Side-chain preferences of a minibinder against a PD-(D/E)XK nuclease superfamily protein

The target is a bacterial protein of the PD-(D/E)XK nuclease superfamily.

Target sequence: MILRERDIEIDFTDAIDGMVFDQMDRNRPNYHSIGEMHRVDFIVEFENAILFVEIKDPGNPRATERGLMKFYNELENGTLSSTFASKFIDSFFYRWAEDRLSKTVYYINLVTLDSEFLPYLSDEISKKLSPSGKNAPRWCRHPVQNCQVFNLETWNENFPQWPARRIEGELDEEEV

Starting minibinder sequence: MERLSIEEAFRRATEAQRRLAERWAEDGGLAAEAPDGTILFVPVTPDTPRWKRRRIRRLLRRYRRRR

Predicted structure:
Amino acid sequence: MILRERDIEIDFTDAIDGMVFDQMDRNRPNYHSIGEMHRVDFIVEFENAILFVEIKDPGNPRATERGLMKFYNELENGTLSSTFASKFIDSFFYRWAEDRLSKTVYYINLVTLDSEFLPYLSDEISKKLSPSGKNAPRWCRHPVQNCQVFNLETWNENFPQWPARRIEGELDEEEV
Amino acid sequence: MERLSIEEAFRRATEAQRRLAERWAEDGGLAAEAPDGTILFVPVTPDTPRWKRRRIRRLLRRYRRRR
Repeated sequence: MILRERDIEIDFTDAIDGMVFDQMDRNRPNYHSIGEMHRVDFIVEFENAILFVEIKDPGNPRATERGLMKFYNELENGTLSSTFASKFIDSFFYRWAEDRLSKTVYYINLVTLDSEFLPYLSDEISKKLSPSGKNAPRWCRHPVQNCQVFNLETWNENFPQWPARRIEGELDEEEV
Repeated sequence: MERLSIEEAFRRATEAQRRLAERWAEDGGLAAEAPDGTILFVPVTPDTPRWKRRRIRRLLRRYRRRR
């Protein structure tokens, strides 16, 4: 099953179901109908797991310097990791409301940053979704089994069964 | 190409990231400890550009303070 977000495409070859969850067209059957909720890009179902996928592409060849600088600033001030966390939490709640959370849940994030920044972002998001530890909250359940951040290179190294690529040559340059 | 379960793929990704961080720490990378005891290693080498090194240092200062 091939899913696309802008000019990035992922082939989830062994998925039994999958959708673009962040559908903005009200006339499409996959429209979520709740404008107040944050949404991940894809929800993909496998035999024994549900995969939530968020894509951010600051490394797009058409990205402006201003846009890239803003992205780094949000990484540094914690807004970026909060955005990823909110997207997961709200999307998880939507699936819970649909009664479609009967499998182990994973959160994979594809972010086109240099590899040096990925461990920081991974840890920041994971800690917002796993509030146990020294400041243990009252949670007794874990909504996500694992959460990590990859770029295109590290995604394809770790998930060769789900090849990810940038679609080149035919995309309009004004879409950001 | 080997077909992996999602759990096995994540376990391998986590292990690969840890080994890479350990190798970078031996090569003079930067490290920071958060108040919760978690240690983050970030790869910087002599070839790392100044703009990237500066951003990494800012990230590590924030990491040490964690909200």

All effects on binding are predictions drawn from modelled interfaces, so the structures and the outcomes alike are computed rather than measured.

1. The first design carries K52R in the binder's second helix, where the lysine lies against the target's D114, E116 and F117 and forms salt bridges with the acidic pair. The edit is predicted to destabilize the complex, and the starting design remains the best so far. The variant cannot be placed on the target with confidence, so its contacts are unknown. Since arginine keeps the positive charge, the site may also depend on the particular shape and reach of lysine.

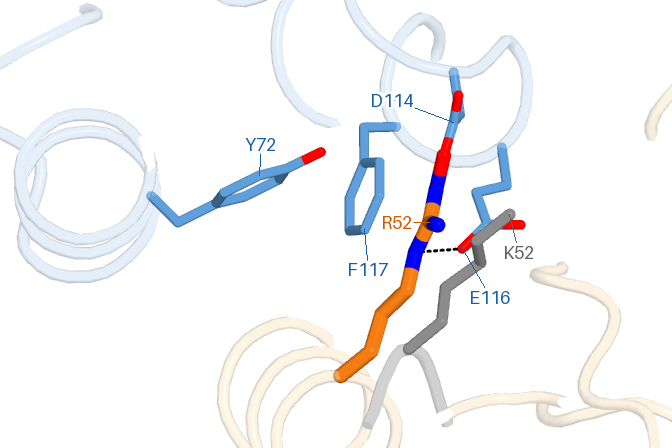
The K52R edit beside the target's Y72, D114, E116 and F117, with the old side chain in gray, the new one in orange and target residues in blue. The close-ups each come from a single predicted structure, whose polar contacts are dashed; some don't hold up in repeat predictions, and the text doesn't count them.

2. Y63W changes a tyrosine late in the second helix that rests on the target's Y120 and D123 and hydrogen-bonds to its D123 and K127. The design comes out about level with the start, and the edit is not kept. Tryptophan preserves the packing but not the hydrogen bonds, while elsewhere the binder's R3 gains a salt bridge to the target's D14. A large aromatic face may supply much of what this position needs, although the new salt bridge could be masking a loss.

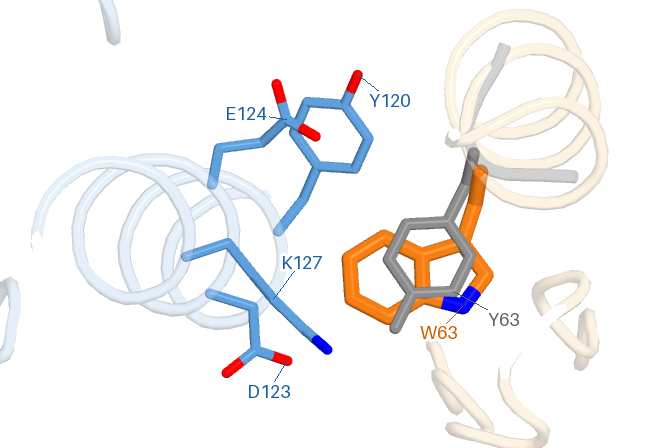
The Y63W edit with the target's Y120, D123, E124 and K127.

3. L59Y replaces a leucine of the second helix that sits among the target's L75, E76, F117 and Y120. This design underperforms the start in silico, so leucine stays. No reliable bound arrangement emerges for it. A plausible reading is that this largely hydrophobic patch accommodates a compact aliphatic side chain more readily than a longer, rigid ring with a polar tip.

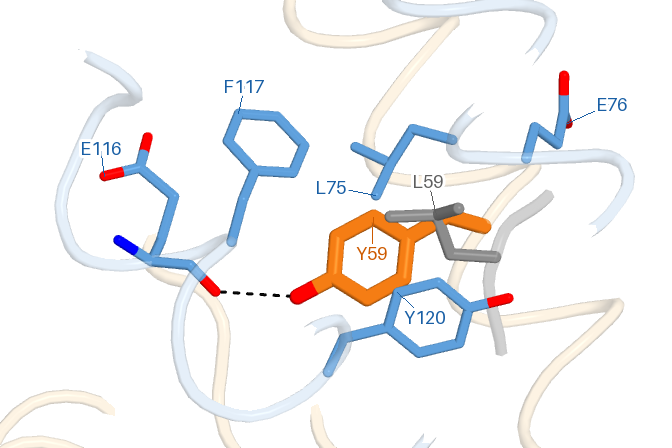
The L59Y edit among the target's L75, E76, E116, F117 and Y120.

4. Y63K returns to the binder tyrosine that touches the target's Y120 and hydrogen-bonds to its D123 and K127. The design comes out behind the start in the prediction and is set aside. Its placement is too uncertain for contacts to be assigned. Lysine could in principle pair with the target's D123, but it offers Y120 no ring and brings a positive charge near K127, either of which might account for the result.

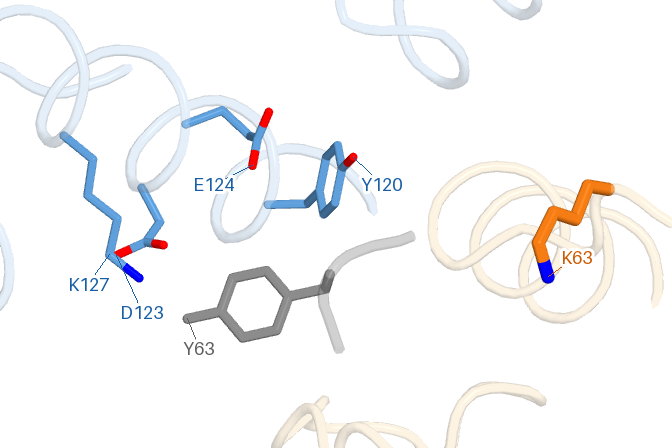
The Y63K variant laid onto the earlier design's pose, with the target's Y120, D123, E124 and K127.

5. This design combines I6V, A16R and R55M. In the first helix, the binder's I6 contacts the target's F46, Y106 and W162, and its A16 only grazes the target's N158. In the second, R55 lies on the target's Y72 and F117 and forms a salt bridge with its E76. Together the edits are predicted to stabilize the complex greatly, and all are carried forward in the new best design so far. V6 keeps the aromatic neighbours and adds the target's A49, R16 forms a salt bridge with the target's E157, and M55 retains the ring contacts while giving up the salt bridge. The binder's W24 also gains contact with the target's P119, and its A13 loses the target's F150. A better fit for valine, a new charge pair and a nonpolar methionine against aromatic rings could each contribute, but their effects cannot be separated.

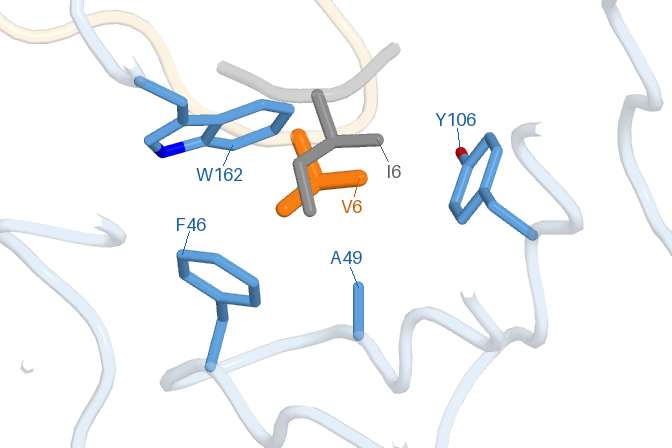
The I6V edit with the target's F46, A49, Y106 and W162.

6. I56L alters a residue of the second helix that leans on the target's E116 and F117. The prediction is essentially unchanged from design 5, which remains the best design so far. Leucine touches the same target residues, suggesting that in this background either isomer covers the patch adequately.

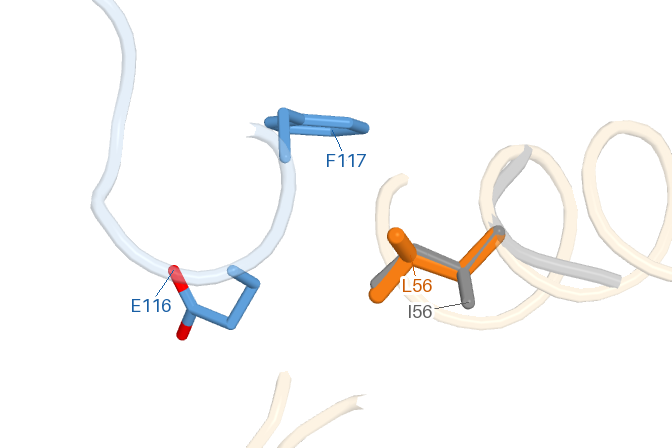
The I56L edit next to the target's E116 and F117.

7. R3Q falls in the binder's N-terminal loop, where the arginine lies against the target's D14. The design performs on a par with design 5 in silico and is not retained. Glutamine instead makes a hydrogen bond to the target's T13. One peripheral contact seems to be exchanged for another of similar, probably small, value.

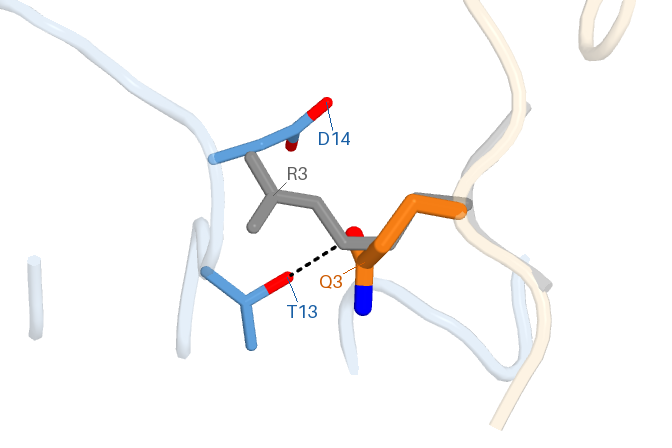
The R3Q edit with the target's T13 and D14.

8. R3N puts a shorter amide in place of the same arginine beside the target's D14. The design roughly ties with design 5 in the prediction, and arginine stays. Asparagine makes only a glancing contact with the target's Q161. That the D14 contact can go without evident cost suggests that this binder side chain contributes little.

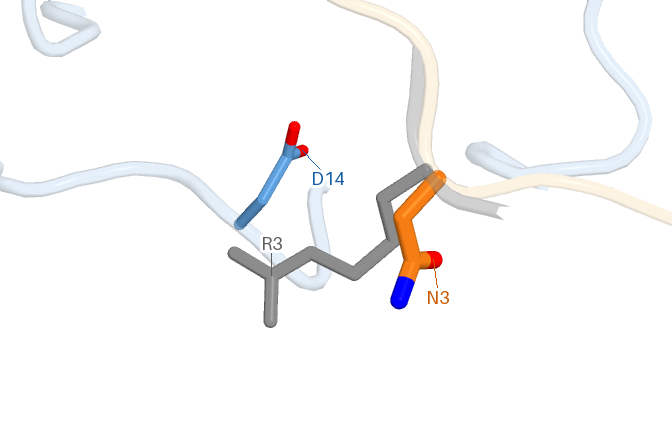
The R3N edit with the target's D14.

9. A9L enlarges a first-helix alanine that sits against the target's F159. The predicted stability of the complex is about that of design 5, and the edit is dropped. Leucine reaches the target's Q161 and W162 as well as F159. The binder's A13 regains the target's F150, but its R16 loses the salt bridge to the target's E157. The gains and the loss may offset each other, so a side chain that touches more of the target need not improve the design.

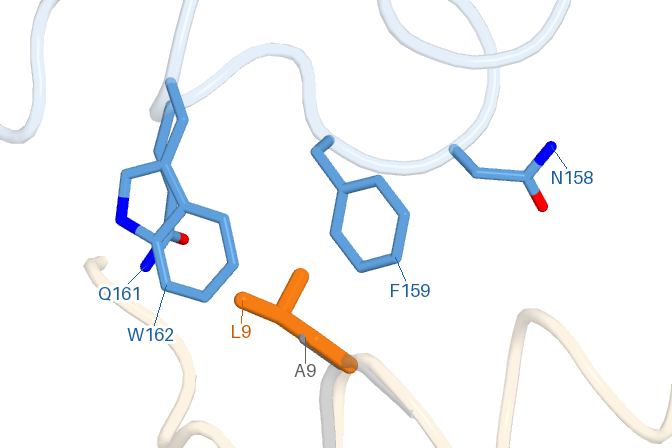
The A9L edit with the target's N158, F159, Q161 and W162.

10. This design combines L40A, I56L and Y63S. L40, on the binder's second strand, covers the target's P119 and Y120; I56 meets the target's E116 and F117; and Y63 engages the target's Y120, D123 and K127. The design comes out far behind design 5 in the prediction and is discarded. A40 has no persistent contact, L56 keeps the same neighbours, and S63 touches only the target's Y120. The binder's D36 also loses its salt bridge and T38 its packing with the target's K127, and its L4 loses a backbone hydrogen bond to the target's Q161. Because I56L alone is neutral in this background, shrinking the side chains around the target's Y120 is the likelier cause, though the shares of L40A and Y63S are unknown.

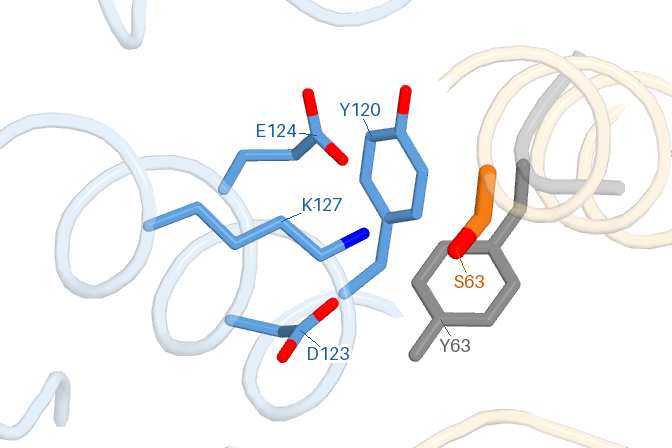
The Y63S edit with the target's Y120, D123, E124 and K127.

11. F41V changes a second-strand phenylalanine that only brushes the target's P119. The design outperforms design 5 in silico and becomes the best design so far, with V41 carried forward. Valine is just as marginal to the interface, so the contacts do not explain the gain. Beta-branched residues generally favor strands, and an effect on the binder's own fold is one possibility.

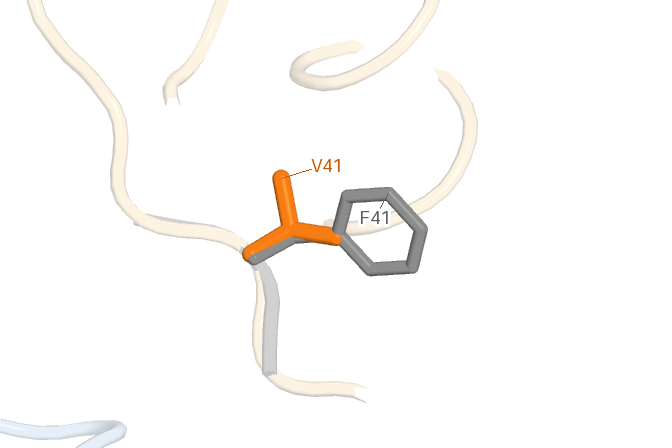
The F41V edit, with no target residue close enough to be drawn.

12. This design combines P43Y, K52Y and Y63H. The binder's loop residue P43 rests on the target's E116, K52 pairs with the target's D114 and E116 beside F117, and Y63 meets the target's Y120, D123 and K127. The edits are predicted to destabilize the complex greatly relative to design 11, and none is kept. Y43 scarcely reaches the target's E116, and H63 retains only the target's Y120. Y52 lies on the target's Y72 and F117 and hydrogen-bonds to its D114, but the salt bridges are gone. Contacts shift elsewhere too: the binder's A13, Q17 and W24 gain partners, while its T38, L40 and I56 lose some packing. Removing a positive charge from an acidic patch is a plausible cost, but no edit can be singled out.

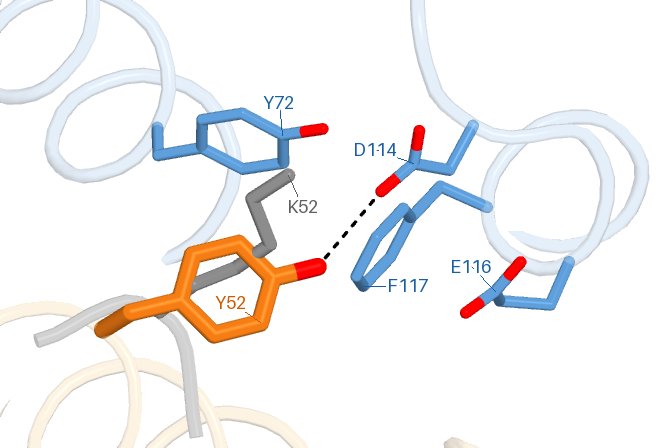
The K52Y edit, with the old binder laid onto the new pose, beside the target's Y72, D114, E116 and F117.

13. I56L is now made in the V41 background, where the binder's isoleucine still contacts the target's E116 and F117. The design comes out ahead of design 11 in the prediction, and L56 joins the best design so far. Leucine has the same partners, and the binder's V42 loses contact with the target's E116, so the contacts offer no clear reason. Leucine's greater helix propensity may help, but the same edit is neutral in design 6, so any such benefit appears to depend on the rest of the sequence.

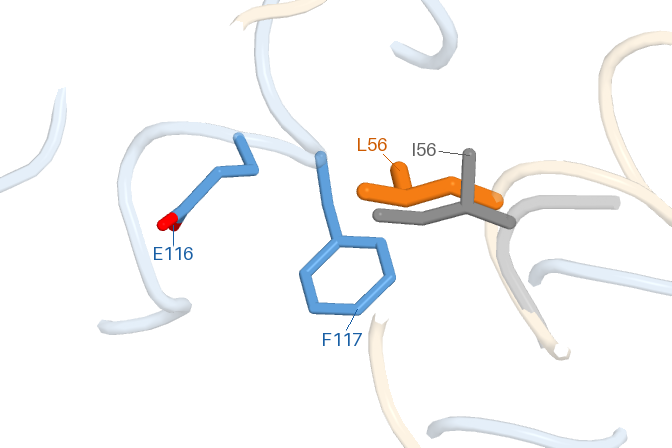
The I56L edit with the target's E116 and F117.

14. This design combines E2Y, A13M and L40Y. The binder's E2, in the N-terminal loop, skims the target's Q161; A13, in the first helix, sits against the target's N158; and L40 covers the target's P119 and Y120. The design underperforms design 13 by a wide margin in silico and is rejected. It yields no trustworthy model of the complex. Each edit adds bulk, and crowding at binder position 13 or 40, both already against the target, is a reasonable but unconfirmed explanation.

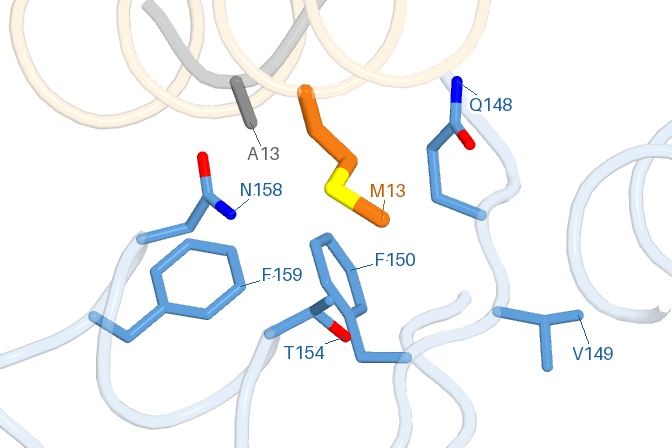
The A13M edit with the target's Q148, V149, F150, T154, N158 and F159.

15. K52T shortens the binder lysine that forms salt bridges with the target's D114 and E116 and lies along its F117. The edit is predicted to destabilize the complex relative to design 13, so lysine stays. Threonine still touches the target's E116 and F117 but loses D114 and the salt bridges. Nearby, the binder's M55 gains the target's E76, while its W51 loses the target's F117. Taken with K52R, this suggests that the site favors a positive charge delivered with the geometry of lysine.

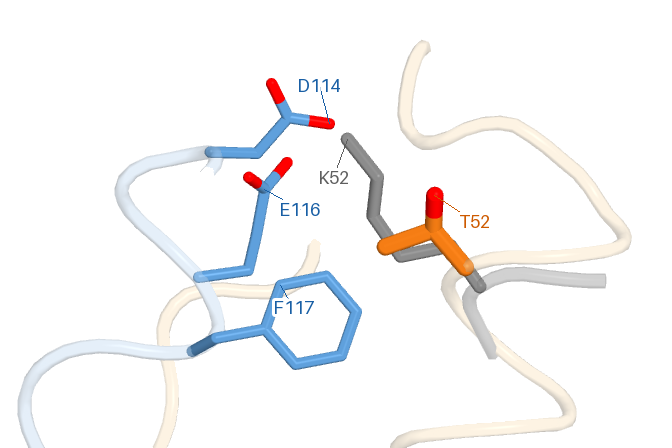
The K52T edit with the target's D114, E116 and F117.

16. R3A trims the loop arginine, which in the best design so far makes only faint contact with the target's T13 and Q161. The design is about even with design 13 in the prediction and is not adopted. Alanine has no lasting contact, and hydrogen bonds are lost between the binder's L4 and the target's Q161 and between the binder's T38 and the target's K127. As with glutamine and asparagine, the side chain at this position appears to matter little.

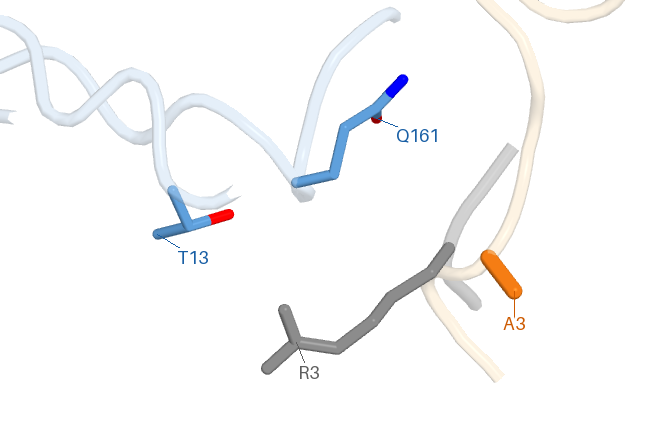
The R3A edit with the target's T13 and Q161.

The best design overall is design 13, which carries I6V, A16R, F41V, R55M and I56L. It comes out far ahead of the start in the prediction, and its interface is modelled with confidence.

Final minibinder sequence: MERLSVEEAFRRATERQRRLAERWAEDGGLAAEAPDGTILVVPVTPDTPRWKRRMLRRLLRRYRRRR

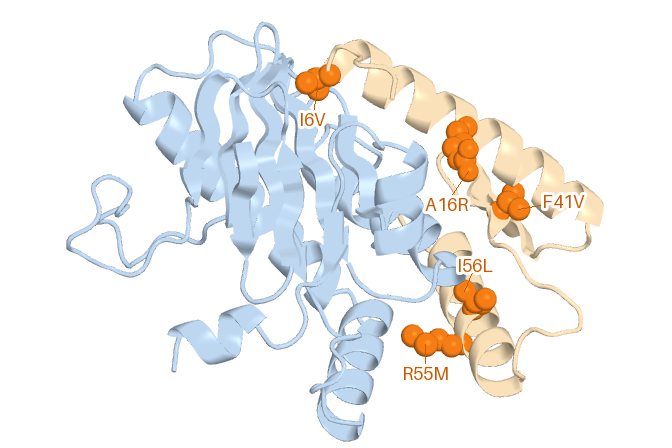
The whole final complex, with the target in pale blue, the binder in pale orange and the side chains that differ from the start as orange spheres.

The predictions favor a binder that covers the target's aromatic patches with closely fitting nonpolar side chains and meets the neighbouring acids with positive charges. In the first helix, V6 and F10 lie on the surface formed by the target's F46, Y106, I108, F159 and W162, and R16 pairs with the target's E157. In the second, W51, M55, L56 and L59 gather around the target's F117, and R58 pairs with the target's E76. V6, R16 and M55 are supported only as a group, and the roles of F10, W51 and R58 rest on modelled contacts alone.

The clearest predicted preferences in the binder are for lysine at 52, facing the target's D114 and E116; leucine over tyrosine at 59; and a large aromatic residue, tyrosine or tryptophan, at 63 against the target's Y120. Valine is favored at binder position 41 and, alongside it, leucine at 56, while position 3 tolerates varied side chains and position 9 accepts leucine. The predictions argue against arginine or threonine at 52 and lysine at 63. Less certainly, because the edits come in combinations, they also disfavor shrinking or enlarging the binder's L40, adding bulk at its A13, or giving position 63 a smaller side chain.